Interviewer: The target is a histidine kinase from Pseudorhodobacter sp. MZDSW-24AT, possibly just one domain: MIDWSRVQELKTEIGADDFFDVIDVFLQETDAVVARLPNLSDPQSLANDLHFLKGSALNLGFAELAEICQDGEKLMASGVEEMSAQAILDVYARSRRAFLGGIGILAA

The starting binder is a nanobody: DVQLVESGGGLVQPGGSLRLSCAASESKFIGLNLAWYRQGPGEQRELVAVIWILGQTDYADSVKGRFTISRDNAKNMVYLLMSNLRPEDTAVYYCNRYSGGPWGQGTQVTVSS

Backbone model:
């Protein structure tokens, strides 16, 4: 699920002229962090990345991703290591696809 | 890839202040999420602060209230203002993209009486 009013705020804050270029870089950066999640064995690195992804999701309006990352943070804080990296990857992929489809309409 | 060069380190007394700088070579700096890291003697490199594209920030608990990360997108610069420095802040400080990338040489900060 995408918070489209947040996406419009982001476009206004970045500026329409730079929006697509900045978003392209931002998504490449987010892609890299998401892609490494299944390979992280260090709990501190995983906690850092979950916190980072929640922040990035809130910036992009990826409401579902923000929620699942926050749930993962809560699990890590409680000492439970049952967080599913694959679930986060799946939510991100769906959100990314919906977002890119939507900003094409928004830009048109 | 973005090249990032750290500077501004030095020797300071406990309680002192220092401002680190990080210069980026790439024109697409504004889309990057940037971070400061540090590595003390015999320690693992640790995340110190993060700044997102719209200026939101977050900090390691050990530096909250003392360090401030900021960015100047027009100059492709990231800064770390360090206040009320303690001996345990002694480390080589590195700037990097949060997502990862090549590490620079870093800049040494030494807090000693």
């Amino acid at each position: 699920m995408i918070d489209w009013s947040r996406v419009q705020e982001l476009k206004t804050e970045i500026g329409a002229d730079d929006f697509f270029d900045v978003i392209d870089v931002f998504l490449q950066e987010t892609d890299a962090v998401v892609a490494r999640l299944p390979n992280l064995s260090d709990p501190q690195s995983l906690a850092n990345d979950l916190h980072f992804l929640k922040g990035s999701a809130l910036n992009l309006g990826f409401a579902e991703l923000a929620e699942i990352c926050q749930d993962g943070e809560k699990l890590m804080a409680s000492g439970v290591e049952e967080m599913s990296a694959q679930a986060i990857l799946d939510v991100y992929a769906r959100s990314r696809r919906a977002f890119l489809g939507g900003i094409g309409i928004l830009a048109a | 890839d973005v090249q990032l060069v750290e500077s501004g380190g030095g020797l300071v007394q406990p309680g002192g202040s220092l401002r680190l700088s990080c210069a980026a070579s790439e024109s697409k700096f504004i889309g990057l999420n940037l971070a400061w890291y540090r590595q003390g003697p015999g320690e693992q490199r640790e995340l110190v602060a993060v700044i997102w594209i719209l200026g939101q920030t977050d900090y390691a608990d050990s530096v909250k209230g003392r360090f401030t990360i900021s960015r100047d997108n027009a100059k492709n610069m990231v800064y770390l203002l360090m206040s009320n420095l303690r001996p345990e802040d002694t480390a080589v400080y590195y700037c990097n993209r949060y997502s990862g990338g090549p590490w620079g040489q870093g800049t040494q900060v030494t807090v000693s009486s």

Where do they meet?

Designer: On a largely helical surface, where the binder's three CDR loops cover the target's hydrophobic V22, V25, F26 and F52 and reach its acidic D21 and E29. Numbering runs sequentially along each chain, without an antibody scheme. Every structure and every effect on binding here is a computational prediction, not a measurement.

Interviewer: The first design edits the binder from G to I at position 31 in CDR1 and D to P at 58 in CDR2. G31 grazes target V22, V25, F26 and E29, while D58 hydrogen-bonds to and rests against target H51. Better, worse or equivalent?

Designer: A worse binder, by prediction. I31 meets target V22, but P58 has no steady contact, and binder L32 loses target E29. Added bulk or proline's rigidity could be responsible.

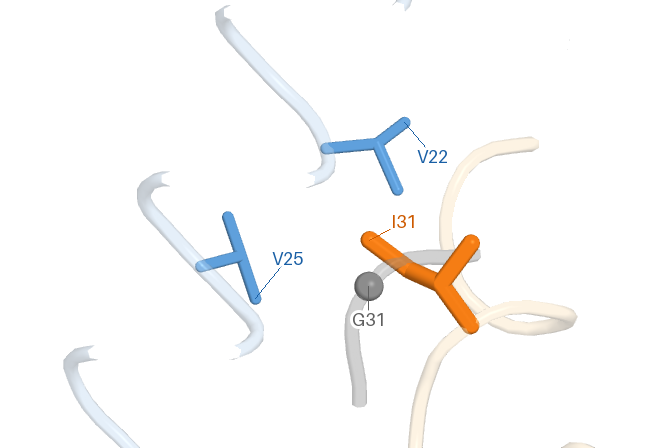
G to I at position 31 near target V22 and V25, with the old side chain gray, the new one orange and target residues blue. Here and below, any dashes link polar atoms that lie close in one sampled model; some don't hold up in repeat predictions, and the text doesn't count them.

Interviewer: Does D to T at position 58, the H51 contact, make a better binder?

Designer: No, it's predicted to be about the same. Threonine keeps both the hydrogen bond and the packing with target H51, so the charge seems dispensable in this pose. The start remains the running best.

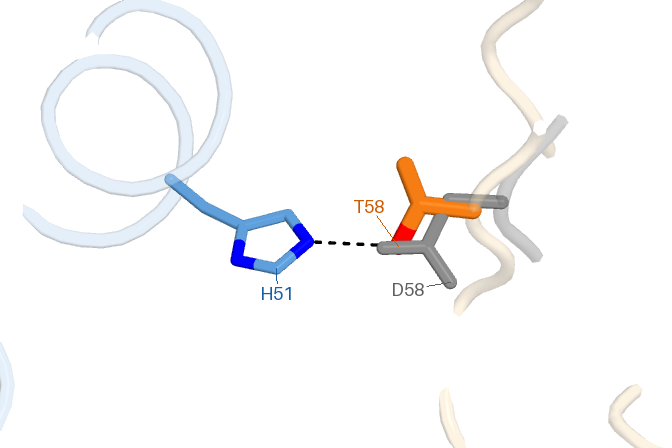
D to T at position 58 beside target H51.

Interviewer: Take K to L at position 28 in CDR1 with I to V at 53 in CDR2. K28 lies against target V25 and D21, forming a salt bridge with the latter, and I53 touches target F26. What's the net effect?

Designer: A predicted loss in binding. L28 keeps only target V25, V53 still reaches F26, and binder L32 loses V25. Either the missing salt bridge or the smaller valine might matter.

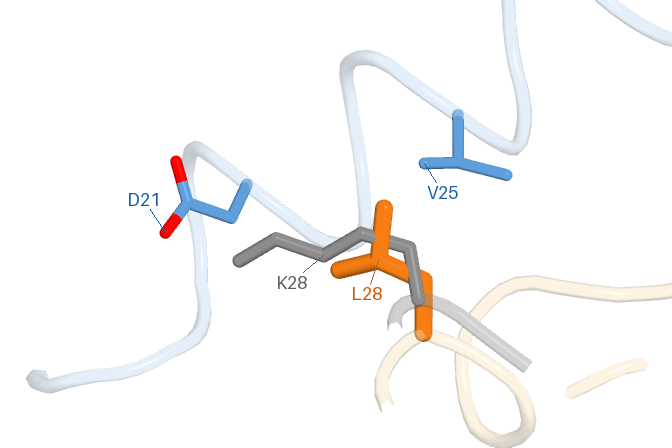
K to L at position 28 with target D21 and V25.

Interviewer: How does affinity change if that K to L edit at 28 comes with G to A at the lightly contacting position 31?

Designer: The prediction is that it falls. L28 again gives up target D21. A31 touches target V22 and V25, but binder L32 loses V25 and E29. The added methyl may displace its neighbour, though it isn't tested alone.

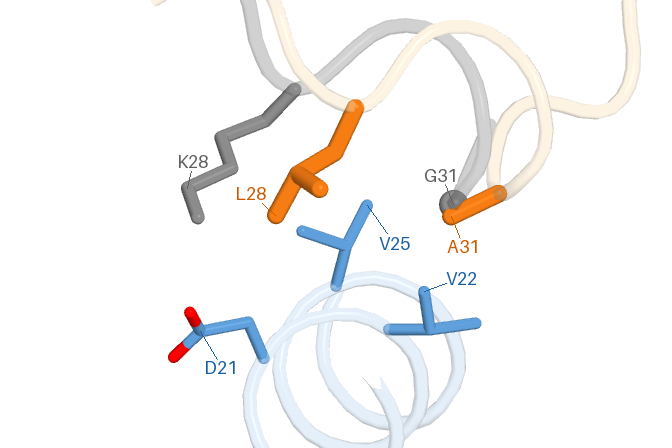
G to A at position 31 and K to L at 28, with target D21, V22 and V25.

Interviewer: Now pair K to L at 28 with W to Y at position 52 in CDR2. W52 sits against target F52 and G55 and hydrogen-bonds to S56. Does the binder attach better?

Designer: No, it's expected to attach about as before. Y52 keeps the packing without the hydrogen bond, and L28 touches only target V25. Unless the edits offset each other, another aromatic is acceptable and the salt bridge is dispensable.

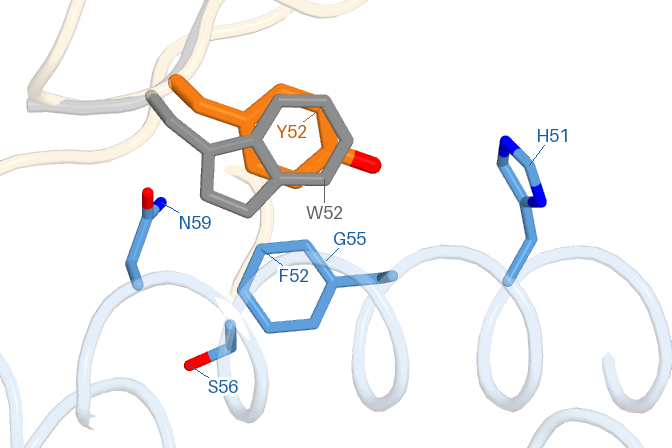
W to Y at position 52 among target H51, F52, G55, S56 and N59.

Interviewer: Evaluate L to K at position 54 in CDR2 with S to N at 99 in CDR3. L54 contacts target L10 and E13. S99 rests on and hydrogen-bonds to target E29, and its backbone bonds to R36.

Designer: A far worse binder in the model, with no reliable placement on the target. Lysine puts a charge beside a leucine, and asparagine needs more room than serine. Either could be the cause.

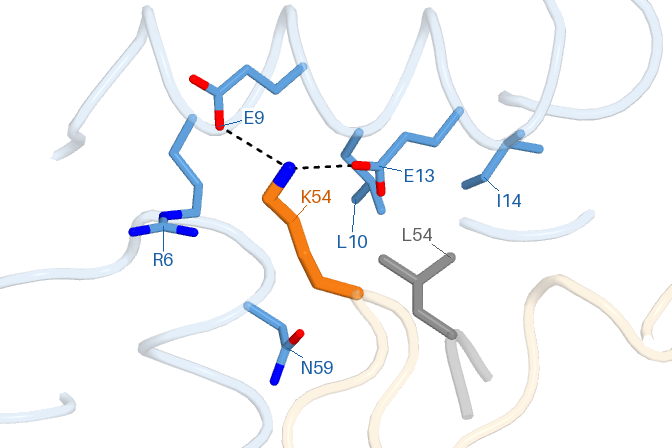
L to K at position 54 near target R6, E9, L10, E13, I14 and N59.

Interviewer: Does that S to N edit at 99 help alongside G to D at position 31, which skims target V22, V25, F26 and E29?

Designer: No, predicted binding is much worse, and the pose is again uncertain. Aspartate would face hydrophobic residues and a like charge. Asparagine at 99 is shared by both of these designs, making it a suspect too.

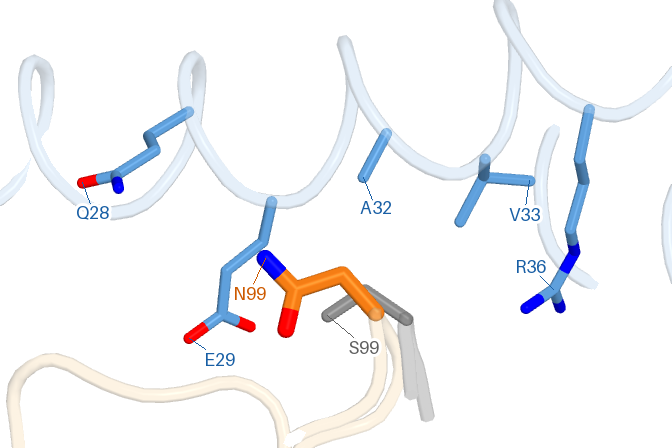
S to N at position 99 near target Q28, E29, A32, V33 and R36.

Interviewer: What's the net effect of I to S at position 30 in CDR1, where isoleucine leans on target V22?

Designer: A predicted gain, and this becomes the running best. S30 only brushes target V22, and binder K28 stops packing against D21. The contacts don't explain the gain, though a small polar residue may suit the loop better.

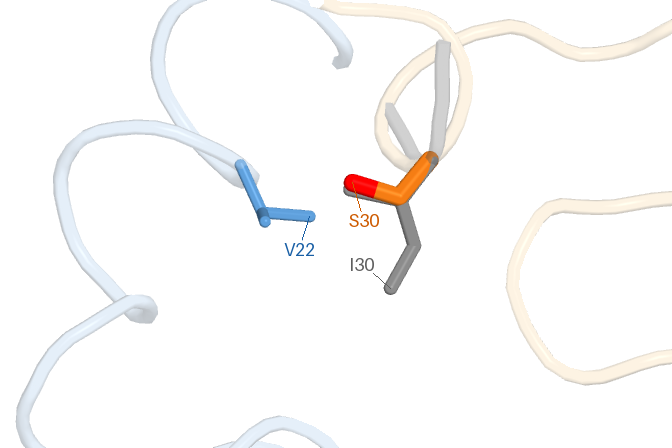
I to S at position 30 beside target V22.

Interviewer: With S30 carried forward, how does N to D at position 33 in CDR1 change affinity? N33 lies against target F26 and F52.

Designer: It's predicted to drop sharply, with no dependable pose. The shape barely changes, so the likely problem is burying a negative charge against aromatic rings near target E29.

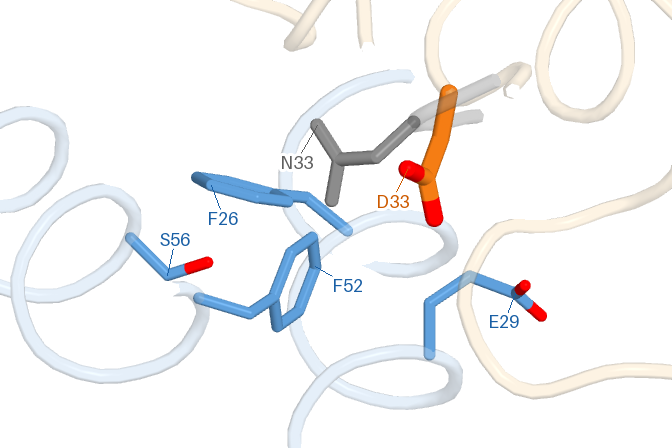
N to D at position 33, overlaid on the earlier pose, with target F26, E29, F52 and S56.

Interviewer: Does the binder attach better with just I to V at position 53, against target F26?

Designer: No, less well by prediction. Valine still touches F26, but with one carbon fewer it probably fills the space less snugly. This edit could also account for the earlier loss when it accompanied L28.

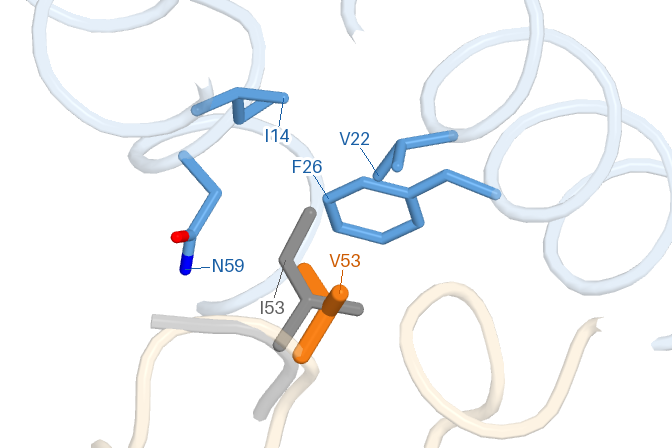
I to V at position 53 with target I14, V22, F26 and N59.

Interviewer: Evaluate L to I at position 54, the contact with target L10 and E13.

Designer: A far worse binder, computationally. I54 keeps target E13 but loses L10. Binder W52 loses its bond to target S56, and binder Y98 its contact with V33, though binder S99 picks up target F52. The isomers differ in branching, so leucine's shape seems to matter beyond its hydrophobicity.

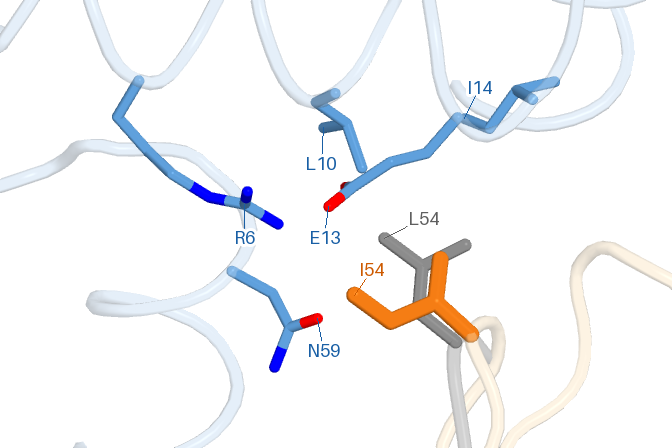
L to I at position 54 near target R6, L10, E13, I14 and N59.

Interviewer: Does G to S at the lightly contacting position 31, with Y to E at 98 in CDR3, improve the binder? Y98 touches target V33, D49 and F52, and hydrogen-bonds to D49 and the backbone of N48 and D49.

Designer: No, it's predicted to be far worse, without a trustworthy pose. Glutamate removes the ring and brings a negative charge toward target D49. That is a plausible cause, but serine's share is unknown.

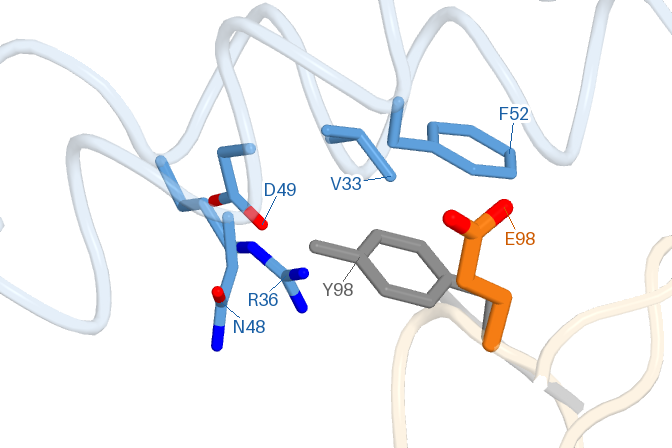
Y to E at position 98, overlaid on the earlier pose, with target V33, R36, N48, D49 and F52.

Interviewer: What's the net effect of L to K at position 32 in CDR1, which lies on target V25 and E29?

Designer: A large predicted loss, with no convincing placement. Lysine might have paired with target E29, but leucine's nonpolar bulk apparently matters more, against V25 or within the loop.

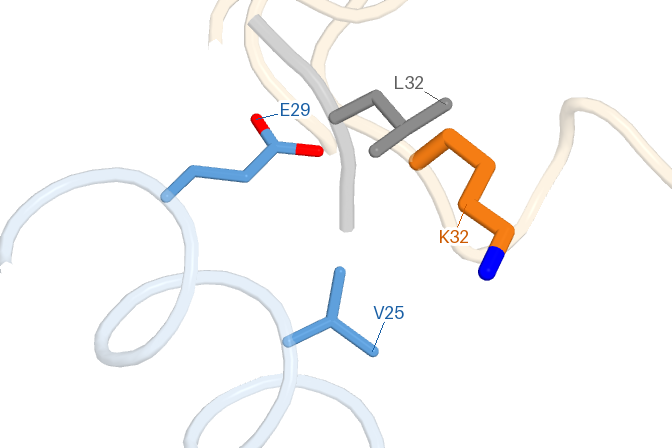
L to K at position 32 beside target V25 and E29.

Interviewer: How do R to K at position 97 and S to A at 99, both in CDR3, change affinity? R97 packs and forms a salt bridge with target E29, while S99 bonds to E29 and, through its backbone, R36.

Designer: They're predicted to raise it, giving a new running best in a shifted pose. K97 hardly reaches target E29, while A99 rests on it and makes backbone hydrogen bonds to E29 and R36. Binder N33 now bonds to E29 too. Binder framework residue L47 gains target F52 and a backbone bond to N48, while binder K28 and L32 leave target V25. The smaller side chains may allow this reseating, but neither can be credited alone.

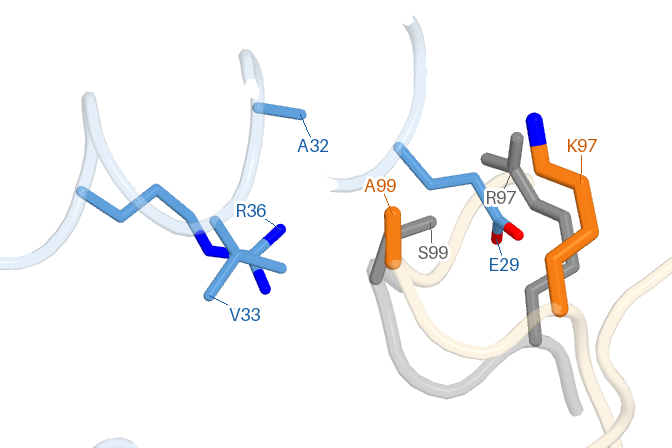
S to A at position 99 and R to K at 97, with target E29, A32, V33 and R36.

Interviewer: Keeping S30, K97 and A99, take D to Y at position 58 with Y to E at 98. D58 now touches target F52. Y98 lies against target E29, V33, F52 and S56, with a backbone bond to E29. Does it attach better?

Designer: No, far less well in the prediction, and the pose is unresolved. Both designs with E98 fare badly, suggesting the ring matters, although tyrosine at 58 could also crowd the interface.

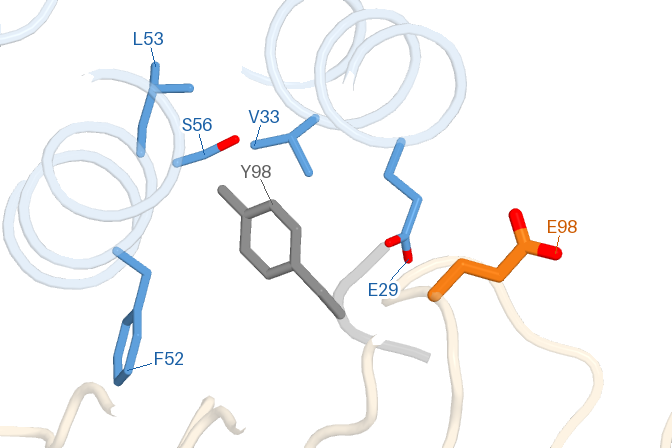
Y to E at position 98, overlaid on the earlier pose, with target E29, V33, F52, L53 and S56.

Interviewer: Evaluate N to F at position 33, which now touches target F26 and hydrogen-bonds to E29.

Designer: Predicted to be a far worse binder. The pose moves, F33 lands on target F52 and S56, and binder L47 loses its contacts. New CDR1 contacts with target D18 and V22 don't compensate. Taken with the aspartate result, this position seems to need a compact, neutral, polar side chain.

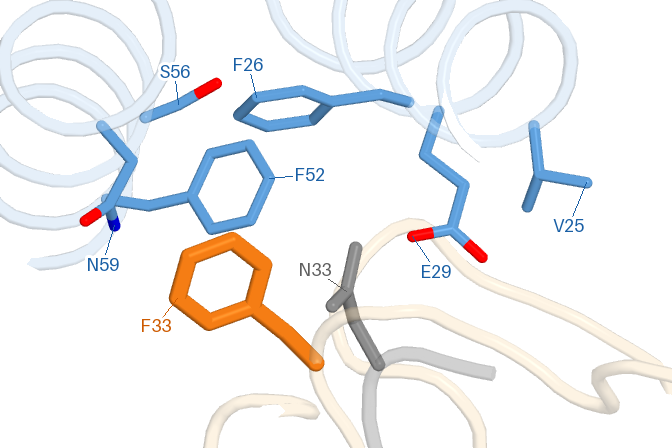
N to F at position 33 among target V25, F26, E29, F52, S56 and N59.

Interviewer: Does D to L at position 58, against target F52, make a better binder?

Designer: No, a much worse one by prediction. The binder shifts, L58 meets target H51 instead, and binder L47 loses target N48 and F52. Threonine was tolerated in the earlier pose, so small size or polarity may be what counts.

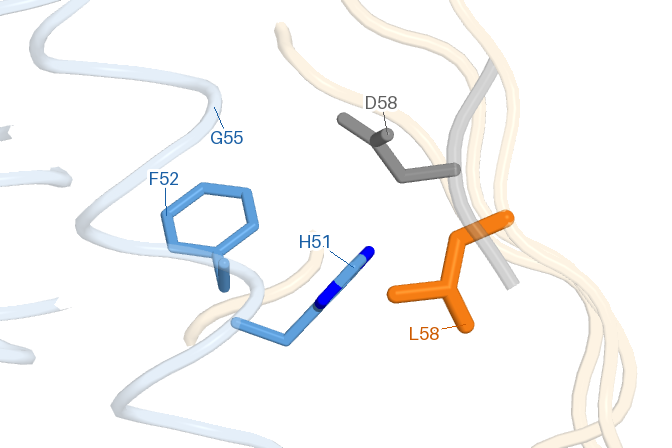
D to L at position 58 with target H51, F52 and G55.

Interviewer: What's the net effect of W to K at position 52, which now covers target F26, G55, S56 and N59?

Designer: A heavy predicted loss, leaving no credible pose. A flexible, charged chain probably can't replace a broad ring here, whereas the design with tyrosine held its ground.

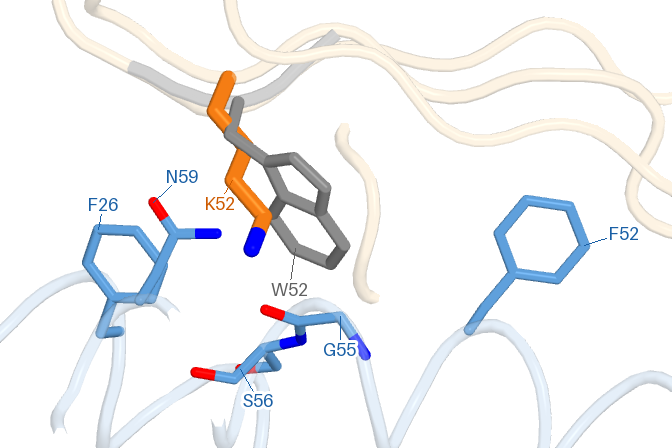
W to K at position 52, overlaid on the earlier pose, with target F26, F52, G55, S56 and N59.

Interviewer: How does affinity respond to Y to I at position 59 in CDR2 with A to M at 99? Y59 makes a backbone bond to target H51. A99 rests on target E29, its backbone bonding to E29 and R36.

Designer: It's expected to fall steeply, and the placement is unreliable. Methionine may crowd position 99, as asparagine may have, or isoleucine may distort the backbone at 59. The two can't be separated.

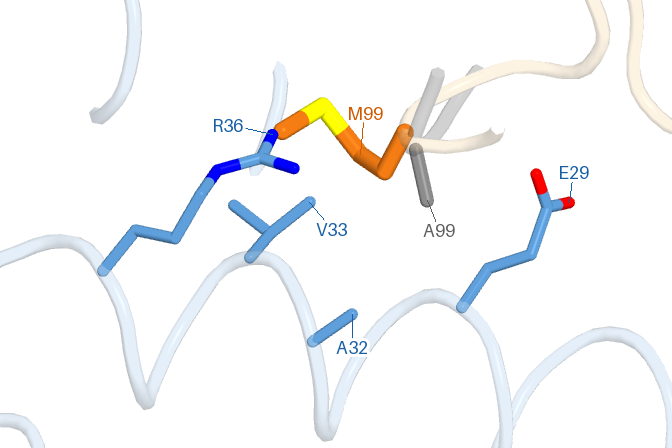
A to M at position 99, overlaid on the earlier pose, with target E29, A32, V33 and R36.

Interviewer: Which design is best overall?

Designer: The one carrying I to S at position 30, R to K at 97 and S to A at 99. It has a confidently modelled interface and is predicted to bind far better than the start: DVQLVESGGGLVQPGGSLRLSCAASESKFSGLNLAWYRQGPGEQRELVAVIWILGQTDYADSVKGRFTISRDNAKNMVYLLMSNLRPEDTAVYYCNKYAGGPWGQGTQVTVSS

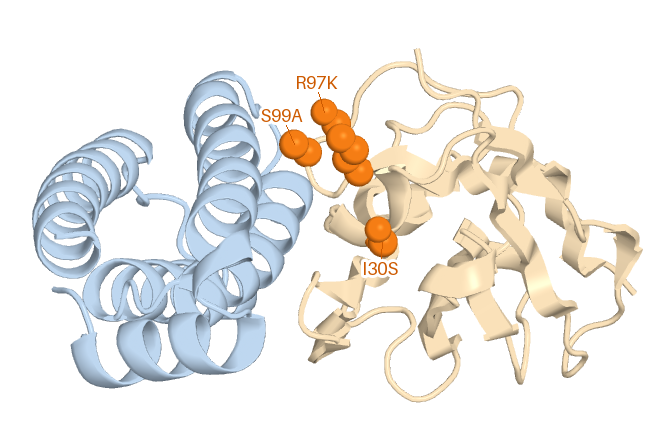
The final complex, with the target pale blue, the binder pale orange and side chains that differ from the start as orange spheres.

Interviewer: What does this target want from a binder?

Designer: The predictions favor aromatic and hydrophobic cover for its nonpolar patch. Binder W52 and I53 lie over target F26, Y98 over target V33 and F52, and L54 against target L10, with binder L47 and V50 also meeting target F52. Target E29 takes hydrogen bonds from neutral N33 and the binder's CDR3 backbone, while the starting salt bridges appear dispensable.

On the binder, they favor small residues at 30 and 99, a small polar one at 58, and keeping L32. Glycine is the cautious choice at 31, though its replacements only come paired with other edits. They argue against new charges at 32, 33, 52 and probably 98, a large ring at 33, and even subtle changes of shape at 53 and 54.